User: How can a small helical binder cover an exposed, greasy helix while also satisfying the charged and polar groups beside it? The target is the putative rRNA biogenesis protein rrp5 from Anaerovibrio, possibly just one domain of it.

Target: MSIVRELKRCGEVLIALAEALSVPEVELRQEEKNKVSEEKQISMEEVRAVLAQKAASGLSDEVKALLDKHGAKKLSDINPENYNQLIKEAEGIGNAS

Starting minibinder: SVVEELARLYERAIRMASRVARSLIRAGNDVALDILRDGLEEAVRTHERMLREAPREERDLRRLLTWIIESLKAIIEMIKRAQS

In silico complex, binder last:
Amino acid sequence: MSIVRELKRCGEVLIALAEALSVPEVELRQEEKNKVSEEKQISMEEVRAVLAQKAASGLSDEVKALLDKHGAKKLSDINPENYNQLIKEAEGIGNAS
Amino acid sequence: SVVEELARLYERAIRMASRVARSLIRAGNDVALDILRDGLEEAVRTHERMLREAPREERDLRRLLTWIIESLKAIIEMIKRAQS
């Protein structure tokens, strides 16, 4: 892989993480999420962005509880095979009754 | 140039991350800070690998990578100090 291409990707990941943490807004559209979750192959970066948005949106206790449920202090502790379940649970934070 | 475009991308990314970190510190949102710090630490590891793999003759690229790594580490240290 070209180092240039990898640097561009990593820089965009950093921007996306910062954006997810910047704005607890209702305006965050959900139509952009469809591009990321149509396959069941969920990356750590995708899970992190969802958790980041929820934590920054006043739901940090729920995010912490979710990580604790999976026995993890941080996302990198969680087995990648569980990311599909984890992102579904994270998406439900704040929406579920 | 490609290196200049990358530098502008990372200057923005680092500026945004710094601003976010300071905002979360002021809010006392430790969970969000942990998420940010974990992501930054992963980024440091990735960029350190890229620096190790980068050809020695790519001086501008290696200089950019070094700056990125140092900048990310500075944000991480700011978060760690605030959480200690």
């Amino acid at each position: 892989m070209s180092i240039v291409r990898e640097l561009k990707r990593c820089g965009e990941v950093l921007i996306a993480l910062a954006e997810a943490l910047s704005v607890p807004e209702v305006e965050l559209r959900q139509e952009e999420k469809n591009k990321v979750s149509e396959e069941k192959q969920i990356s750590m970066e995708e899970v992190r962005a969802v958790l980041a948005q929820k934590a920054a949106s006043g739901l940090s206790d729920e995010v912490k509880a979710l990580l604790d449920k999976h026995g993890a202090k941080k996302l990198s502790d969680i087995n990648p095979e569980n990311y599909n379940q984890l992102i579904k649970e994270a998406e439900g934070i704040g929406n579920a009754s | 140039s490609v290196v200049e475009e990358l530098a502008r991308l990372y200057e923005r990314a680092i500026r945004m991350a710094s601003r976010v970190a300071r905002s979360l510190i002021r809010a006392g949102n430790d969970v969000a800070l942990d998420i940010l710090r974990d992501g930054l630490e992963e980024a440091v590891r990735t960029h350190e690998r890229m620096l190790r793999e980068a050809p020695r003759e790519e001086r501008d690229l290696r200089r950019l990578l070094t700056w990125i790594i140092e900048s990310l580490k500075a944000i991480i240290e700011m978060i760690k100090r605030a959480q200690s």

Model: It needs nonpolar side chains that fit the surface, and partners for any polar groups it buries. All structures and outcomes here are computed, with each effect judged by how a prediction rates the interface and nothing measured in a lab. Each round is compared with the baseline, the best design so far.

User: What happens with tryptophan in place of the binder's Leu6 and tyrosine in place of Asn29?

Model: The variant is expected to be a far weaker binder. In the baseline, Leu6 in helix 1 rests against target Leu7 and Lys8, while Asn29, in a loop, hydrogen-bonds to the backbone of target Ala55. With both aromatics, the binder cannot be placed reliably. Either ring might crowd its site.

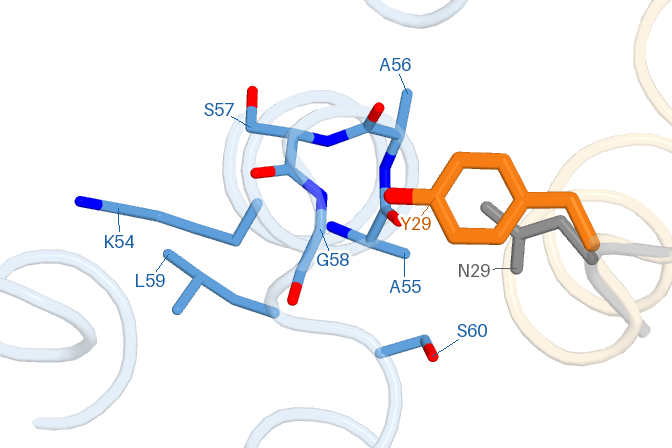
Tyrosine in place of Asn29, overlaid on the baseline pose near target Lys54 to Ser60, with the old side chain gray, the new orange and target residues blue. These views use one predicted model apiece and draw its polar contacts as dashes; a bond that most other predictions lack is treated as absent in the text.

User: And isoleucine in place of Ala32, with leucine in place of Glu53?

Model: That pair in helix 2 underperforms badly in silico. Position 32 moves from target Ala55 to Leu21, and the binder's Asn29 loses its hydrogen bond. Leu53 only grazes target Ile3, where glutamate had no lasting contact. Extra bulk at 32 may displace the loop, though neither swap is isolated.

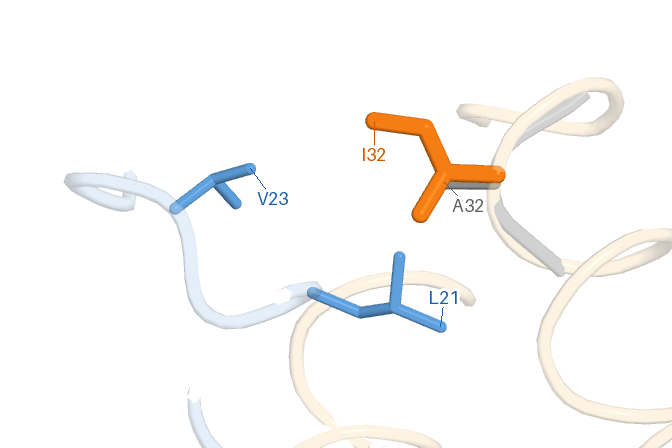
Isoleucine in place of Ala32 near target Leu21 and Val23, with the old binder overlaid on the new pose.

User: What about isoleucine in place of Leu40?

Model: It is about level by the score, so the baseline stays. This helix 2 position loses a faint contact with target Leu14, which the binder's Ala43 now meets.

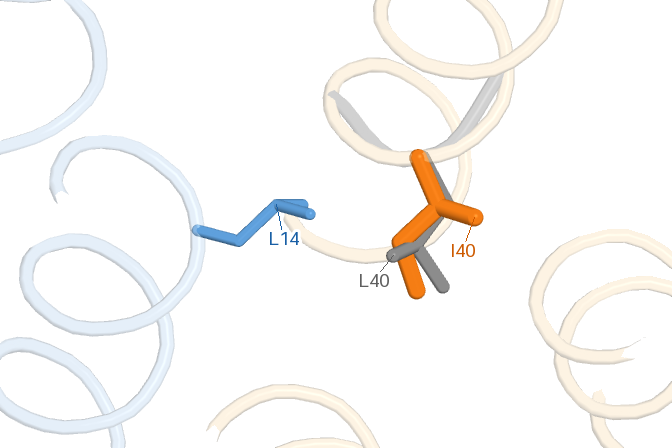
Isoleucine in place of Leu40, beside target Leu14.

User: Aspartate in place of Tyr10, with arginine in place of Leu40?

Model: This is far inferior by the score. Tyr10 in helix 1 lies across target Leu7, Gly11 and Leu14, hydrogen-bonding to the backbone of the first two. The variant has no dependable placement. Glycine leaves room for a ring to lie close, so removing that ring and bringing charges near Leu14 could both be costly.

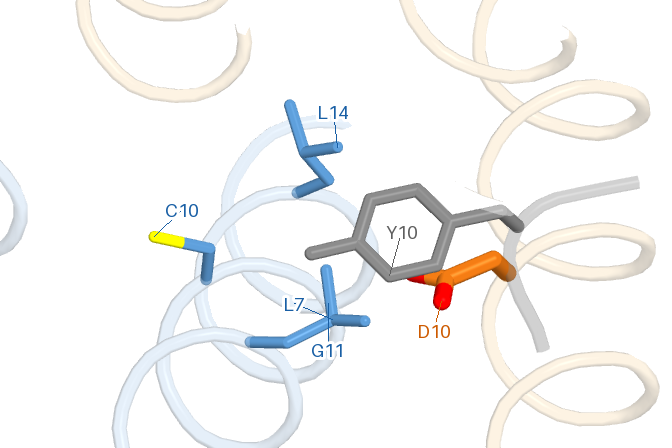
Aspartate in place of Tyr10, with target Leu7, Cys10, Gly11 and Leu14.

User: Histidine in place of Ala32, with methionine in place of Leu72?

Model: A weaker binder is expected. Like isoleucine, His32 meets target Leu21 instead of Ala55, and the binder's Asn29 again loses its hydrogen bond, suggesting limited room here. In helix 3, Met72 only brushes target Leu14, which leucine sat against.

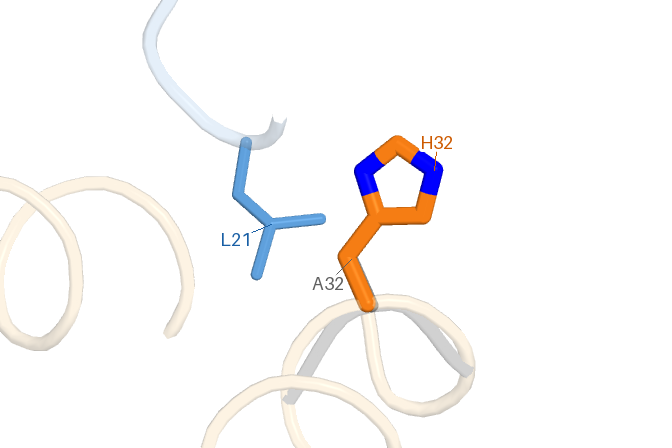
Histidine in place of Ala32 near target Leu21, with the old binder overlaid on the new pose.

User: How does leucine in place of Met50 fare?

Model: It performs much the same in silico and is not kept. This helix 2 position still covers target Glu6 and Leu7. Both it and the binder's Leu61 let go of target Ile3, apparently at little cost.

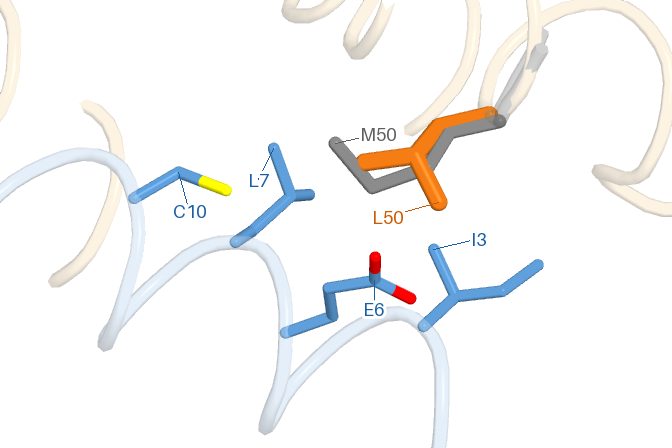
Leucine in place of Met50, with target Ile3, Glu6, Leu7 and Cys10.

User: Alanine in place of Val20, with arginine in place of Ser23?

Model: This helix 1 pair outperforms in silico and becomes the baseline. Valine sat against target Ala18 and Leu21, which alanine only skims. Arg23 reaches target Ser22, whereas serine had no stable partner. The longer side chain may extend the interface, but the credit belongs to the pair.

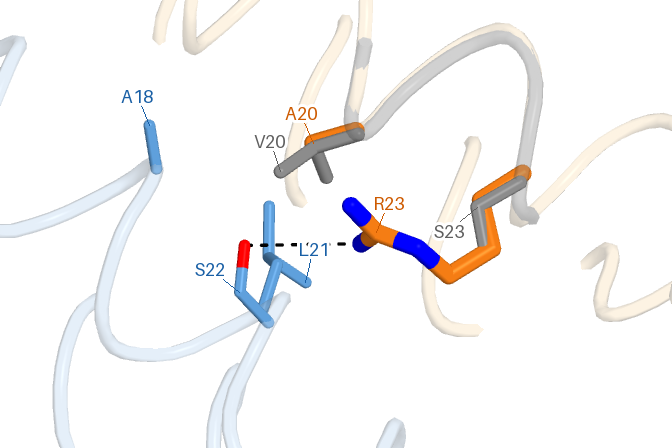
Alanine in place of Val20 and arginine in place of Ser23, with target Ala18, Leu21 and Ser22.

User: Alanine in place of Val2, with glutamate in place of Asp38?

Model: The result is expected to be a stronger binder, and both swaps carry forward. Asp38 in helix 2 formed a salt bridge with target Arg48 and touched Lys74. Glutamate keeps these and adds hydrogen bonds to the backbone of target Leu75 and Ser76 and to the Ser76 side chain. Its extra methylene plausibly supplies the reach. Ala2 largely withdraws from target Val4, which the binder's Leu6 picks up.

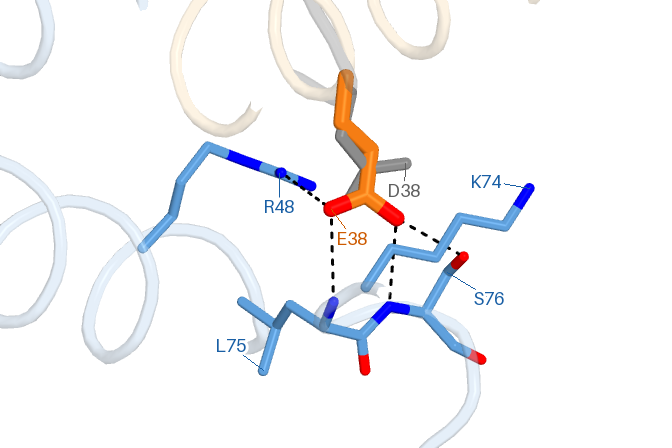
Glutamate in place of Asp38, with target Arg48, Lys74, Leu75 and Ser76.

User: Proline in place of Ala20, with aspartate in place of Glu38?

Model: That combination is inferior by the score. Aspartate retains the salt bridge but gives up the hydrogen bonds to target Leu75 and Ser76. Pro20 meets target Leu21, while the binder's Met16 and Leu24 lose target Ala18 and Leu21, respectively. Proline can distort a helix, so both swaps may contribute.

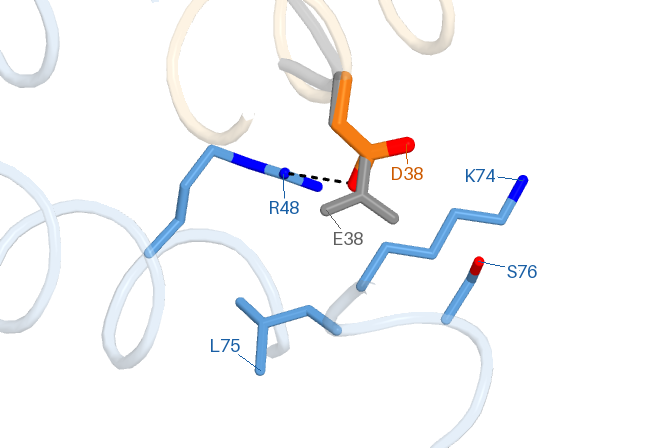
Aspartate in place of Glu38, with target Arg48, Lys74, Leu75 and Ser76.

User: What does arginine in place of Lys80 do?

Model: Predicted binding is essentially unchanged, and lysine stays. Neither side chain at this helix 3 position engages the target consistently.

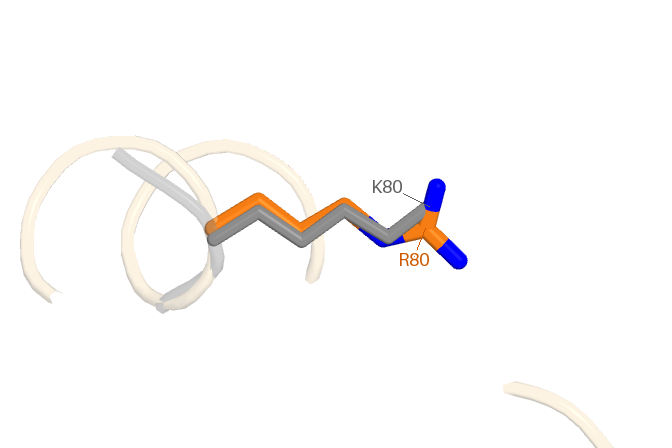
Arginine in place of Lys80, with no target residue near enough to draw.

User: And leucine in place of Glu38?

Model: It underperforms by a wide margin in silico. Leucine can form neither the salt bridge nor the side-chain hydrogen bonds, and the position loses target Arg48, Lys74, Leu75 and Ser76. The binder's Met16, Leu24 and Asn29 lose contacts too. As a lone swap, this suggests that Glu38 helps position the wider interface.

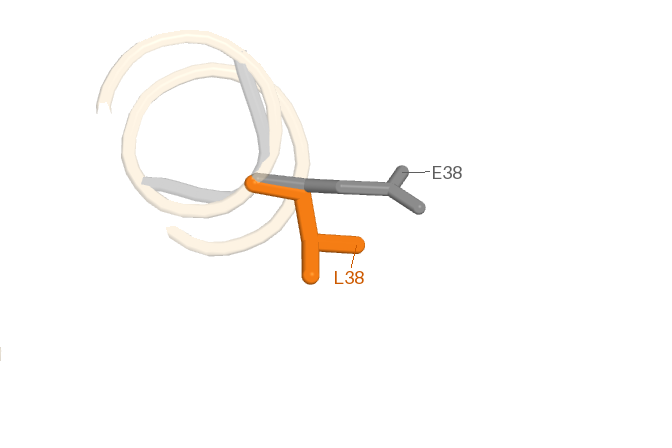
Leucine in place of Glu38, with the old binder overlaid on the new pose and no target residue near enough to draw.

User: Valine in place of Leu9, with glutamate in place of Arg49?

Model: This round is roughly a tie by the score, so neither is kept. Leu9 in helix 1 spans target Lys8, Gly11 and Ile15, while valine reaches only Gly11. In helix 2, Glu49 gives up arginine's salt bridge with target Glu6. The contacts don't explain why these losses cost so little.

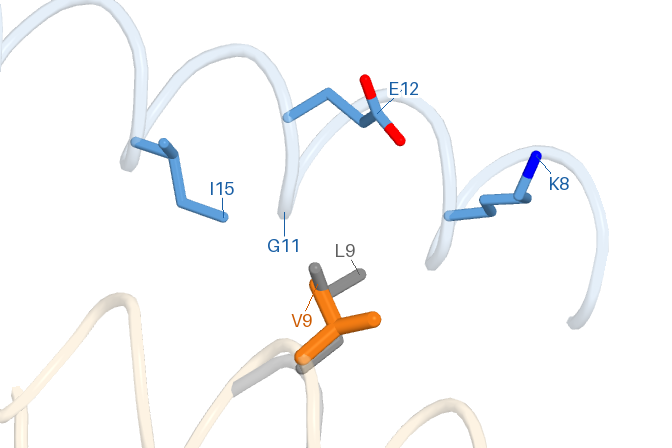
Valine in place of Leu9, with target Lys8, Gly11, Glu12 and Ile15.

User: Serine in place of Ala13, with phenylalanine in place of Glu38?

Model: A much weaker binder is expected. Ser13 in helix 1 keeps alanine's contact with target Ile15, but Phe38 holds none of glutamate's partners. Given the result with leucine alone, losing the carboxylate is the likelier cause.

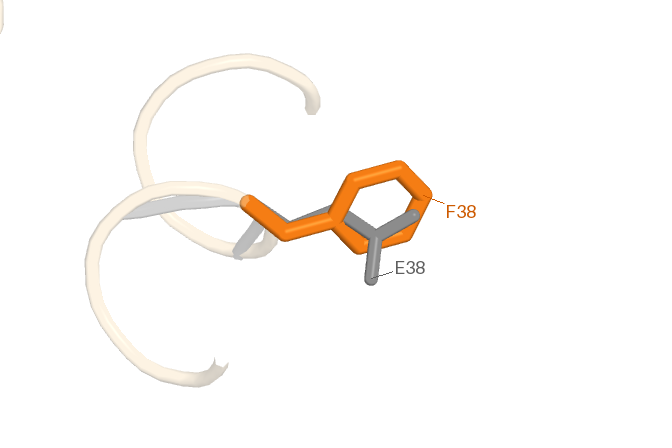
Phenylalanine in place of Glu38, with the old binder overlaid on the new pose and no target residue near enough to draw.

User: Leucine in place of Ala17, with alanine in place of Arg37?

Model: The pair is superior by the score and joins the baseline. Ala17 in helix 1 hardly reached target Ala18, whereas leucine settles against both Leu14 and Ala18, although the binder's Leu72 loses Leu14. Position 37 in helix 2 has no lasting contact either way. Better filling of the nonpolar surface is plausible, but removing arginine could also matter.

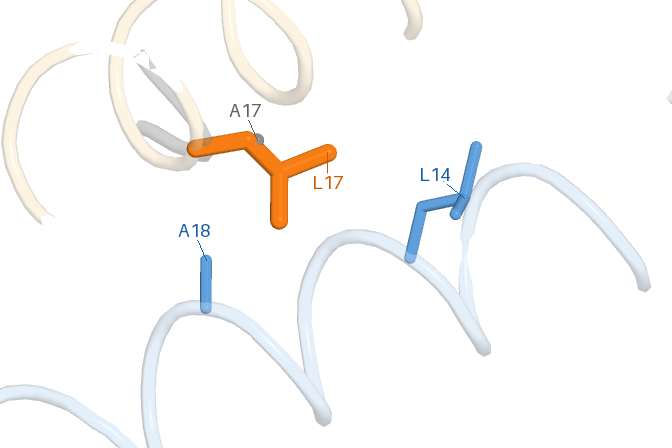
Leucine in place of Ala17, with target Leu14 and Ala18.

User: Phenylalanine in place of Leu9, with leucine in place of Glu38?

Model: In silico, this underperforms severely. Phe9 trades target Lys8 for Glu12 while keeping Gly11 and Ile15. Leu38 again loses the polar network, the binder shifts, and its Tyr10 comes off target Leu14. Leu38 was very damaging alone, so this says little about phenylalanine.

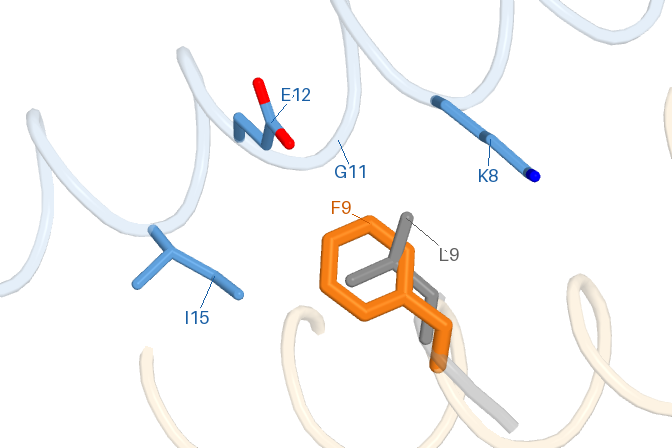
Phenylalanine in place of Leu9 near target Lys8, Gly11, Glu12 and Ile15, with the old binder overlaid on the new pose.

User: What about leucine in place of Glu42?

Model: It is expected to be a stronger binder and becomes the baseline. Glu42 in helix 2 had no regular partner, and leucine makes only glancing contact with target Met44, Glu45 and Arg48. That hardly explains the gain, though removing a negative charge near Glu45 might relieve repulsion.

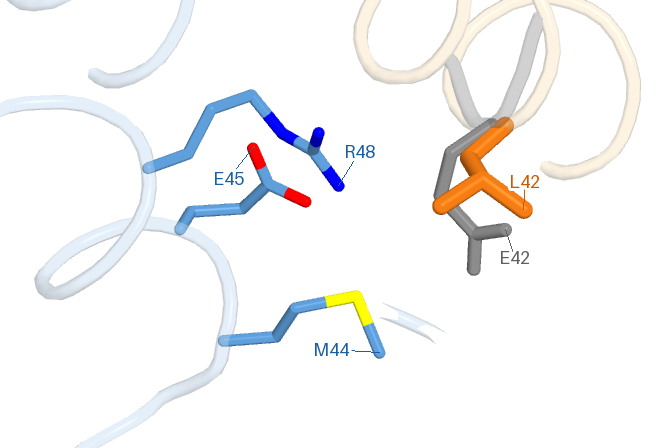
Leucine in place of Glu42, with target Met44, Glu45 and Arg48.

User: Tyrosine in place of Leu36?

Model: By the score, it is inferior. Both side chains at this helix 2 position lie against target Leu17 and Leu21, but target Leu14 now loses the binder's Tyr10 and regains its Leu72. The larger, more polar ring may disturb the neighboring fit.

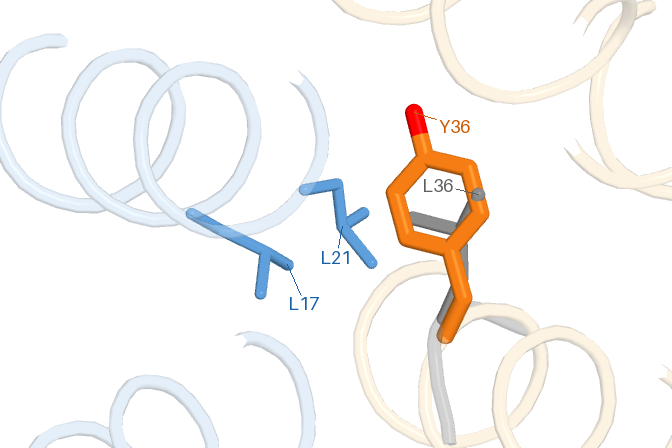
Tyrosine in place of Leu36, with target Leu17 and Leu21.

User: Valine in place of Tyr10, with methionine in place of Ala32?

Model: This is expected to be a far weaker binder. No trustworthy bound arrangement emerges. Valine lacks the ring and hydroxyl that engaged target Leu7 and Gly11, and methionine adds bulk where alanine met target Ala55. Either could be responsible.

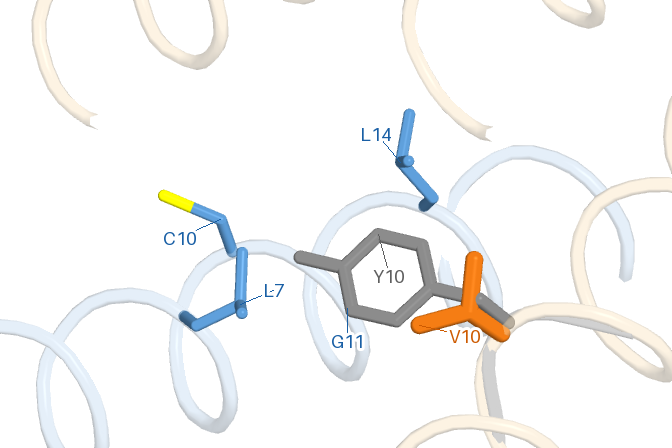
Valine in place of Tyr10, overlaid on the baseline pose near target Leu7, Cys10, Gly11 and Leu14.

User: Which design comes out best overall?

Model: The baseline carrying Ala2, Leu17, Ala20, Arg23, Ala37, Glu38 and Leu42 far outperforms the start in silico, and its interface is confidently predicted.

Final sequence: SAVEELARLYERAIRMLSRAARRLIRAGNDVALDILAEGLELAVRTHERMLREAPREERDLRRLLTWIIESLKAIIEMIKRAQS

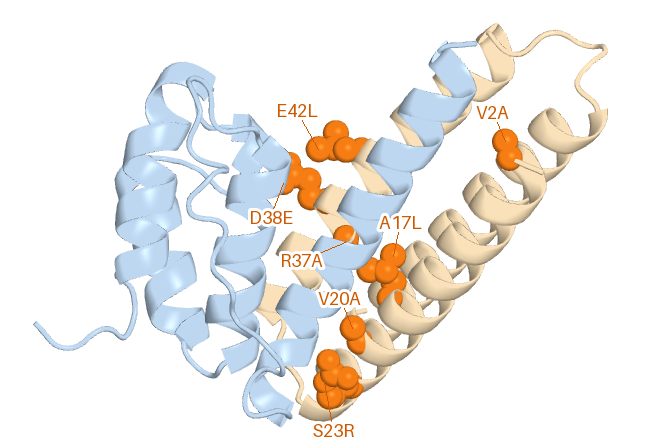
The final complex, with the target pale blue, the binder pale orange and side chains that differ from the start as orange spheres.

User: So what does this target want from a binder?

Model: The predictions favor a fitted nonpolar face along the target helix bearing Leu7, Gly11, Leu14, Ala18 and Leu21. The binder covers it with Leu6, Leu17, Leu24 and Leu36, along with Tyr10, whose hydroxyl can reach the target backbone. At one end, small Ala20 paired with long Arg23 is favored, and in the final model that arginine hydrogen-bonds to target Ser22 and the Leu21 backbone.

Beside this face, the clearest preference is glutamate at binder position 38, charged to pair with target Arg48 and long enough to reach Leu75 and Ser76. Nearby, leucine is preferred to glutamate at 42. The binder's Val31 and Ile35 add nonpolar contact, while Asn29 and a small Ala32 meet target Ala55. Binder positions 9, 40, 50 and 80 appear to tolerate conservative swaps, and the Arg49 salt bridge seems dispensable.

The predictions disfavor nonpolar side chains at 38 and tyrosine at 36. On the less certain evidence of paired swaps, they also argue against replacing Tyr10, enlarging Ala32, putting proline at 20, or adding large aromatics at 6 and 29 together.